# Side-chain replacements in a minibinder against 7,8-dihydroneopterin aldolase

The target was 7,8-dihydroneopterin aldolase from a candidate division Zixibacteria bacterium.

Target sequence: MADKIKVSNMVFYAYHGTSSAERKTGNRFEVDVEVQADLSKAAKSDKLADTISYTRIYHMTNELFSFKKYNLIEKVGYLLADKIMEEFSPEKVTIRIRKKIPPIPGNLDHVEIEIEKP

Starting binder sequence: GQKKLLKAFAAAMKEFQQIDFDEDDFSEEERAAYEQALAVYRKYMAALEENGNFGFDFENMNLSEEEFELLEELYPALQEAIELLKAREAQQ

Backbone model:
């Protein structure tokens, strides 16, 4: 089954990072969550209880960027993926986290990690 | 009413997010305040989720009675956590 729910480009201004400057001034983060699961039951019933709530996915993500601080976005990505796998038992979850880099000469746009589970 | 509380909460969340803290370093008092704020925050988020509310637009949000009551509980819990954690930061 190839059905997916995608919550794309969730934007957070947050304070994850290893340096004191990052943890005080913050960075813009962009997050994609893709969940592979069979959506046919929800399509038949037309009931929220039979699907995976994208609002819940947003709030799970928002907690990690609003209430928590971590050094590495790899940690955030693994935590989010584990929470989604535990709560929804989807066939697969893919998390992409982009940390946007401020524009300066010789710079890059962002660093992105991509995490897939299982 | 709601608009005033939402603005105060947004400001408090910004202040909280700018504190440089590590949960592993919390005192017993700091941990209790942080965990209380987080517990109420999770209830507030669950109430928003139940109503399909992402919570993006603070100035134009219409909170249900339950959401508003939870925000009224959350704001002072968050302020207590802020006070304790800012006192620690002042020693750095």
């Amino acid at each position: 089954m190839a059905d997916k729910i995608k919550v794309s480009n969730m934007v957070f201004y947050a304070y994850h990072g290893t340096s004191s400057a990052e943890r005080k001034t913050g960075n813009r983060f962009e997050v994609d969550v893709e969940v592979q699961a069979d959506l046919s039951k929800a399509a038949k019933s037309d009931k929220l209880a039979d699907t995976i709530s994208y609002t819940r996915i947003y709030h799970m993500t928002n907690e990690l960027f609003s209430f928590k601080k971590y050094n590495l976005i790899e940690k955030v990505g693994y935590l989010l993926a584990d929470k989604i796998m535990e709560e929804f038992s989807p066939e697969k979850v893919t998390i992409r986290i982009r940390k946007k880099i401020p524009p300066i000469p010789g710079n890059l746009d962002h660093v992105e990690i991509e995490i897939e589970k299982p | 009413g709601q608009k005033k509380l939402l603005k105060a909460f947004a400001a408090a969340m910004k202040e909280f997010q700018q504190i440089d803290f590590d949960e592993d370093d919390f005192s017993e008092e700091e941990r209790a305040a942080y965990e209380q704020a987080l517990a109420v925050y999770r209830k507030y988020m669950a109430a928003l989720e139940e109503n399909g509310n992402f919570g993006f637009d603070f100035e134009n949000m219409n909170l249900s009675e339950e959401e508003f009551e939870l925000l009224e509980e959350l704001y002072p819990a968050l302020q207590e956590a802020i006070e304790l954690l800012k006192a620690r930061e002042a020693q750095q």

All structures and outcomes described here were computed rather than measured, and remain plausible but untested predictions.

## Trial 1: Q17K/Y34R

Once Q17K/Y34R was in the sequence, predicted affinity was much lower. In the starting binder, Gln17 lay against target Tyr15 and Ser66, while Tyr34 packed against target Phe67 and hydrogen-bonded to its backbone and to Lys68. The variant could not be placed reliably. Exchanging an aromatic ring for a positive charge beside a target lysine was a plausible cause, although neither replacement was tested alone. The starting design remained the parent, the best design so far and the basis of the next trial.

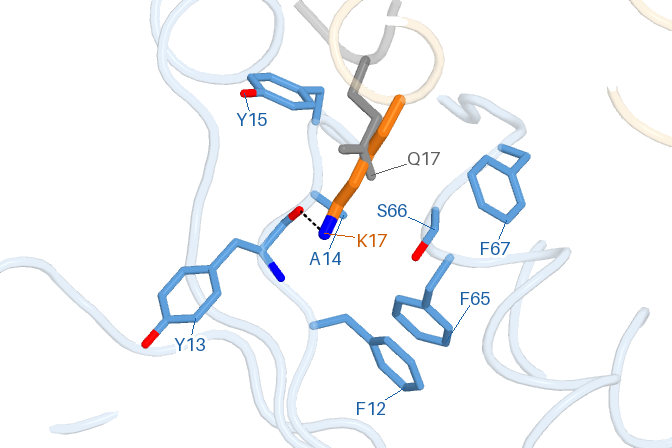
Q17K near target Tyr13, Tyr15 and Ser66, with the old side chain in gray, the new one in orange and target residues in blue. Throughout, dashed lines are the polar contacts of just the one model drawn; the discussion ignores those that don't recur across predictions.

## Trial 2: D22G/Y34R/M45V

As a result of D22G/Y34R/M45V, much of the predicted affinity was lost, and the parent was kept. Binder Asp22 had made no lasting contact, and Met45 had rested on target His59. Again no dependable binding arrangement emerged. Because both variants so far shared Y34R, suspicion fell on the loss of the tyrosine.

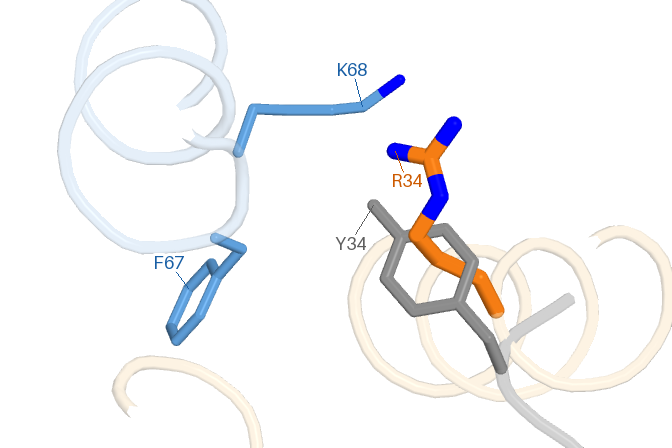
Y34R beside target Phe67 and Lys68.

## Trial 3: Q18R/I82V

The Q18R/I82V variant was predicted to engage the target about as strongly as the parent, and was not adopted. Binder Gln18 had packed against target Tyr15, whereas the arginine only grazed Tyr15, Arg23 and Lys69. Binder position 82, in the third helix, made no persistent contact with either side chain. New hydrogen bonds from binder Glu49 and Phe54 may have offset the reduced packing.

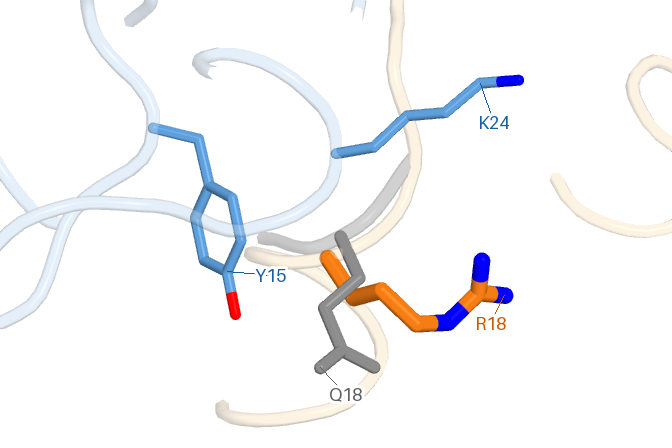
Q18R near target Tyr15 and Lys24.

## Trial 4: Q18R/D20M

When the binder took on Q18R/D20M, the predicted result was a loss of binding, so the parent stayed. In the loop after the first helix, Asp20 had formed a salt bridge with target Arg23; the methionine lay against target Phe67 and Lys68 instead. Binder Arg18 scarcely reached target Tyr15. Despite some new contacts elsewhere, binder Gln17 lost target Tyr15 and Lys69, and binder Met13 lost target Ser66. The cost may therefore have come from disturbing the first helix in this sequence context.

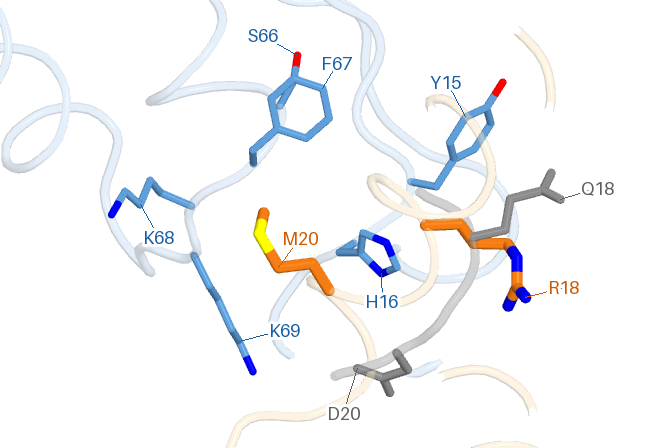
D20M and Q18R near target Tyr15, Phe67 and Lys68, with the old binder laid onto the new pose.

## Trial 5: I19V/A37G/Y41A/L48F

When I19V/A37G/Y41A/L48F was introduced, modelled binding declined sharply, and the set was discarded. Binder Ile19 had made a backbone hydrogen bond to target Lys69. In the second helix, Ala37 had touched target Phe67, Leu48 had touched target His59, and Tyr41 had spanned target Asn62, Glu63 and Phe67. No reliable complex was obtained. Removing the large ring and introducing a helix-weakening glycine could both have contributed.

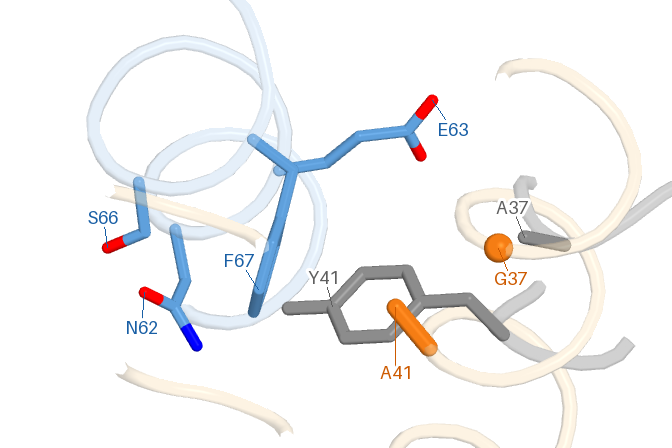
Y41A and A37G near target Asn62, Glu63 and Phe67.

## Trial 6: M45V/A47V

According to the model, M45V/A47V likely enhanced binding, and this variant became the parent. Both positions lay in the binder's second helix. Val45 rested on target His59 as the methionine had, while position 47 stayed out of regular contact. Binder Glu49 gained packing against target His59, but Ala37 and Arg42 of the binder lost some of theirs. These small shifts did not clearly explain the gain.

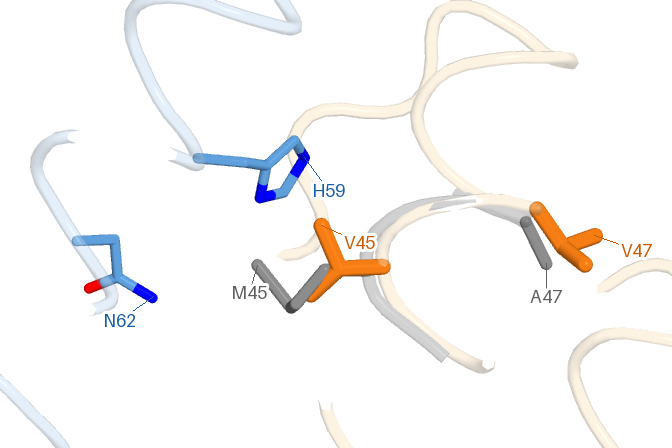
M45V and A47V with target His59 and Asn62.

## Trial 7: Q18Y/R42T

With Q18Y/R42T in the sequence, expected affinity was lower, and the parent was retained. In this parent, Gln18 both packed against and hydrogen-bonded to target Tyr15; tyrosine kept only the packing. Binder Arg42 had formed a salt bridge with target Glu63, which the short, neutral threonine could not replace. Either lost polar interaction might have accounted for the decline.

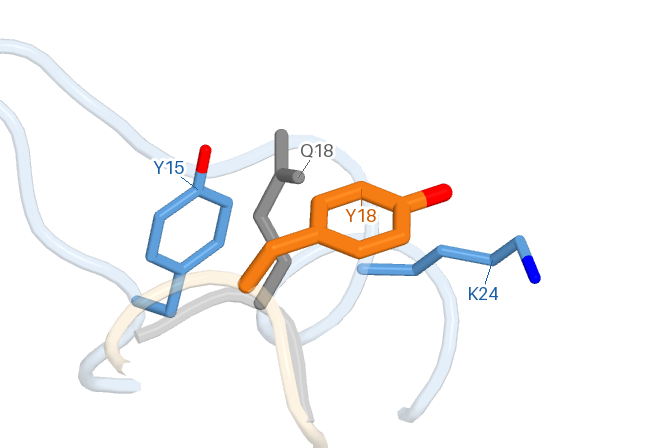
Q18Y near target Tyr15 and Lys24.

## Trial 8: Y34Q/A37E/Y41F/E49D

As a result of Y34Q/A37E/Y41F/E49D, computed affinity fell steeply, and the variant was dropped. It had no trustworthy placement, leaving only the parent's contacts to interpret. Binder Tyr34 had hydrogen-bonded to target Phe67 and Lys68, and binder Tyr41 to target Asn62. The replacements removed both hydroxyl groups, put a charge beside the hydrophobic Phe67, and shortened the acid paired with target Arg56. Their effects could not be separated.

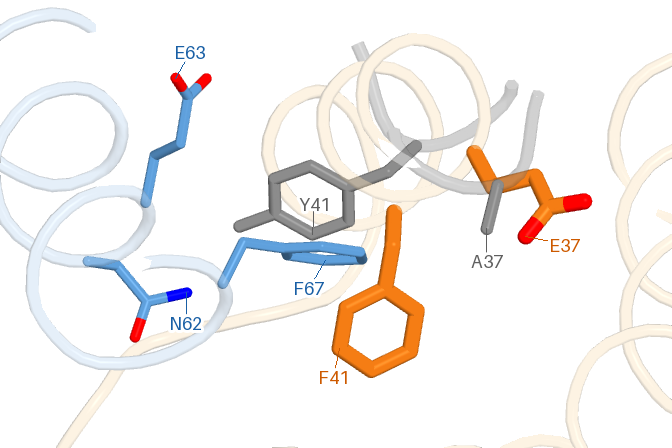
Y41F and A37E near target Asn62, Glu63 and Phe67, with the variant laid onto the earlier design's pose.

## Trial 9: Q17K/Q18R/D20M/F21P

The Q17K/Q18R/D20M/F21P variant engaged the target more strongly in the model and became the parent. Binder Lys17 preserved the packing against target Tyr15 and Ser66 and a hydrogen bond to the Tyr13 backbone. Binder Arg18 lay against target Tyr15, binder Met20 covered target Phe67 and Lys68, and both made backbone hydrogen bonds to target Lys69. Binder Pro21 gave up the phenylalanine's contacts, while Asp22 took over the salt bridge to target Arg23.

Q18R/D20M had been unfavorable in trial 4, so its effect appeared to depend on context. Proline, which restricts the backbone, may have helped arrange the loop.

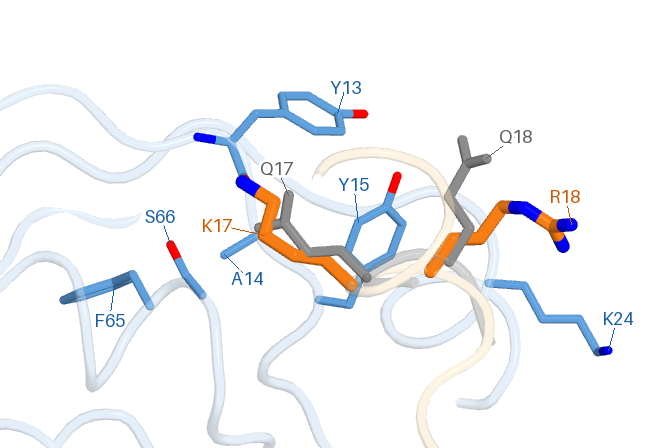
Q17K and Q18R near target Tyr13, Tyr15 and Ser66.

## Trial 10: R42L/E49Q/F54Y

Giving the binder R42L/E49Q/F54Y resulted in a large predicted loss of binding, and the parent stood. The neutral Leu42 and Gln49 could not maintain the binder's salt bridges to target Glu63 and Arg56. In the following loop, binder Phe54 had contacted target Tyr54, Thr55, Tyr58 and His59, of which its replacement kept only Thr55. Lost charge pairing and poorer aromatic packing were both plausible causes.

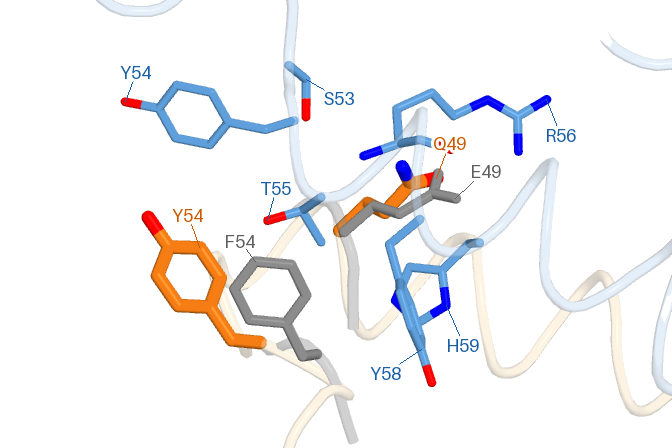
F54Y and E49Q near target Tyr54, Thr55, Arg56 and Tyr58.

## Trial 11: L38A/Y41R/N53D

When L38A/Y41R/N53D was introduced into the parent, predicted binding declined greatly, and none of the three was kept. Binder Ala38 lost the leucine's packing against target Glu63 and Phe67. Binder Arg41 still touched Phe67 and paired with Glu63, but the hydrogen bond to target Asn62 disappeared, as did the salt bridge from binder Arg42. Binder Asp53 retained the backbone bond to target His59. The new ion pair seemed a poor exchange for the thinner hydrophobic cover around Phe67.

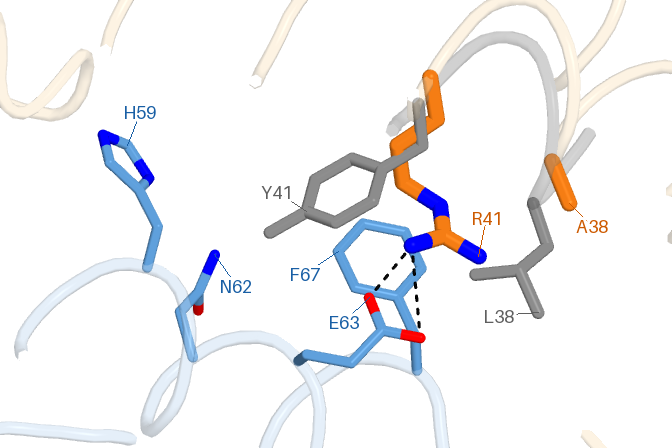
Y41R and L38A near target Asn62, Glu63 and Phe67.

## Trial 12: F16L/K17M/F56L

The model indicated that F16L/K17M/F56L likely diminished binding by a wide margin, leaving the parent in place. Binder Leu16 only brushed target Phe67, against which the phenylalanine had packed, and binder Met20 also lost that contact. Binder Met17 reached Phe67 but lacked the lysine's hydrogen bond to the target Tyr13 backbone. Since binder Leu56 still met target Tyr58, the first-helix replacements seemed the likelier causes.

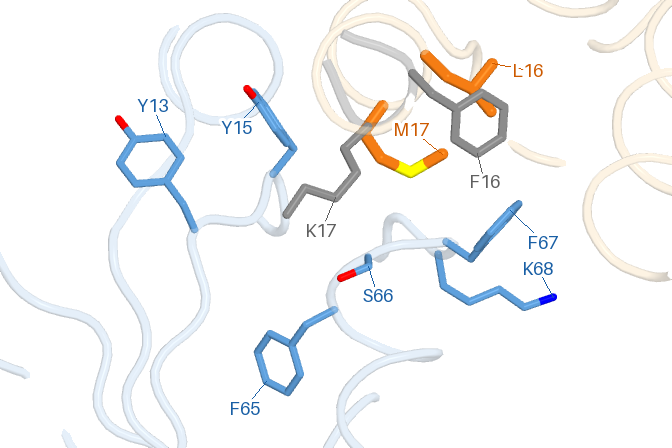
K17M and F16L near target Tyr13, Tyr15 and Phe67.

## Trial 13: K4R/A32E

Once K4R/A32E was in place, predicted affinity was essentially unchanged, and the pair was not carried forward. Binder positions 4 and 32, in the first and second helices, made no sustained target contact before or after, which probably explained their tolerance.

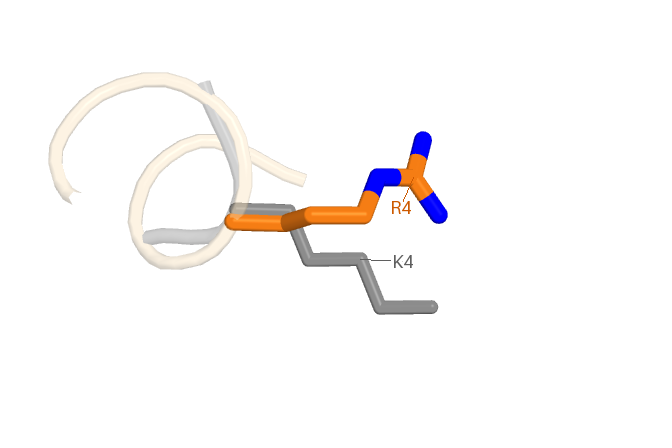
K4R, with no target residue close enough to be drawn.

## Trial 14: D22E/F54I/F56M

Through D22E/F54I/F56M, computed affinity was neither appreciably gained nor lost, so the parent remained. Binder Glu22 did not keep the salt bridge to target Arg23. Binder Ile54 held on to target Tyr54 and Tyr58, while binder Met56 left Tyr58 and only skimmed target Asn62. An aliphatic side chain thus appeared adequate at binder position 54, and the contacts from positions 22 and 56 seemed dispensable.

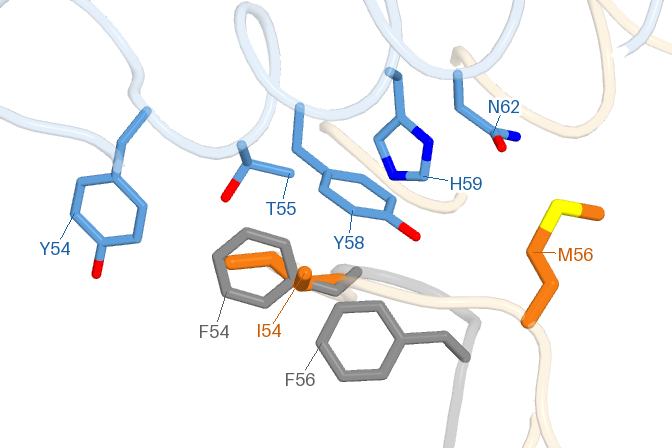
F54I and F56M near target Tyr54, Tyr58 and Asn62.

## Trial 15: F16Y/M20L/Y41W

The F16Y/M20L/Y41W variant was expected to bind about as strongly as the parent and did not displace it. All three new side chains still packed against target Phe67, and binder Leu20 kept the backbone bond to target Lys69. Binder Trp41 lay against target Asn62 instead of hydrogen-bonding to it. This suggested that aromatic or hydrophobic bulk mattered more here than the exact side chain.

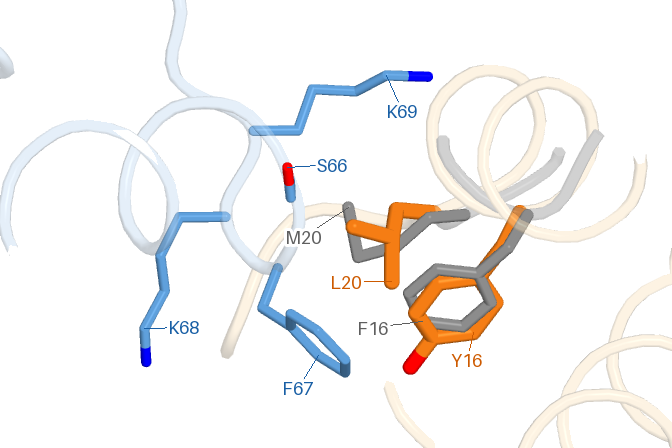
M20L and F16Y near target Phe67, Lys68 and Lys69.

## Trial 16: K14E/D22G/F56P

When the binder took on K14E/D22G/F56P, the result was a predicted improvement in binding, and all three were kept. In the first helix, Lys14 had hardly reached target Tyr15, whereas glutamate, a good hydrogen-bond acceptor, both bonded to it and packed against it. Binder Gly22 gave up the salt bridge to target Arg23, and binder Pro56 the contact with target Tyr58. The new Tyr15 interaction was the most visible explanation, although altered loop conformations could also have contributed.

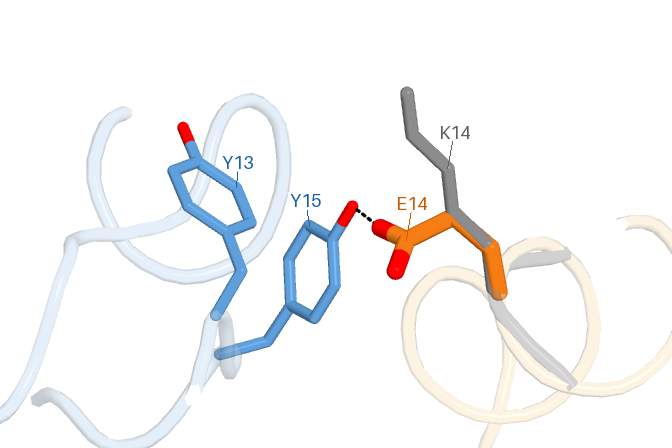
K14E near target Tyr13 and Tyr15.

## The final design and what the predictions favored

The variant from trial 16 was the best overall. It carried K14E/Q17K/Q18R/D20M/F21P/D22G/M45V/A47V/F56P and was predicted to bind far better than the starting design, with a confidently modelled interface.

Final binder sequence: GQKKLLKAFAAAMEEFKRIMPGEDDFSEEERAAYEQALAVYRKYVAVLEENGNFGPDFENMNLSEEEFELLEELYPALQEAIELLKAREAQQ

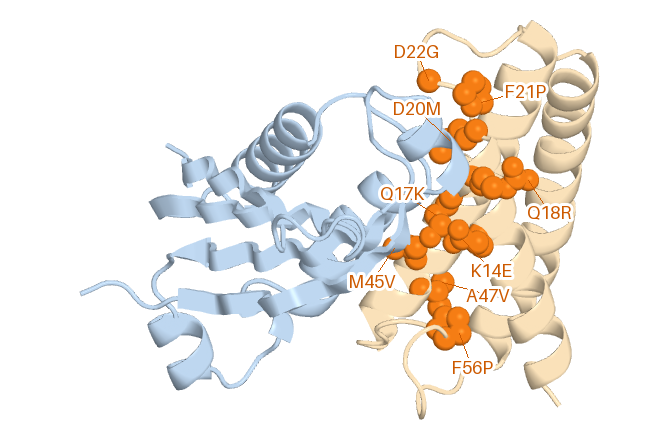
The whole final complex, with the target in pale blue, the binder in pale orange and side chains that differ from the start as orange spheres.

Because replacements were always made in groups, preferences at single positions remained inferences. Above all, the predictions favored a hydrophobic enclosure of target Phe67, built from binder Met13, Tyr34 and Leu38, aromatic residues at 16 and 41, and methionine or leucine at 20. Around target Tyr15, they favored long polar side chains able to pack and hydrogen-bond, supplied by binder Glu14, Lys17 and Arg18, together with backbone bonds to target Lys69. Along the second helix, they favored complementary charges, with Arg42 facing target Glu63 and Glu49 facing target Arg56. Binder Val45 and Leu48 against target His59, and phenylalanine or isoleucine at binder position 54 against target Tyr54 and Tyr58, extended the nonpolar surface.

The predictions argued against replacing binder Tyr34 with arginine or glutamine, shrinking the side chains at 16, 38 or 41, placing a charge at 37 or 41, making position 17 nonpolar, or neutralizing positions 42 and 49. Binder positions 4, 22, 32, 56 and 82 appeared to leave more room for variation.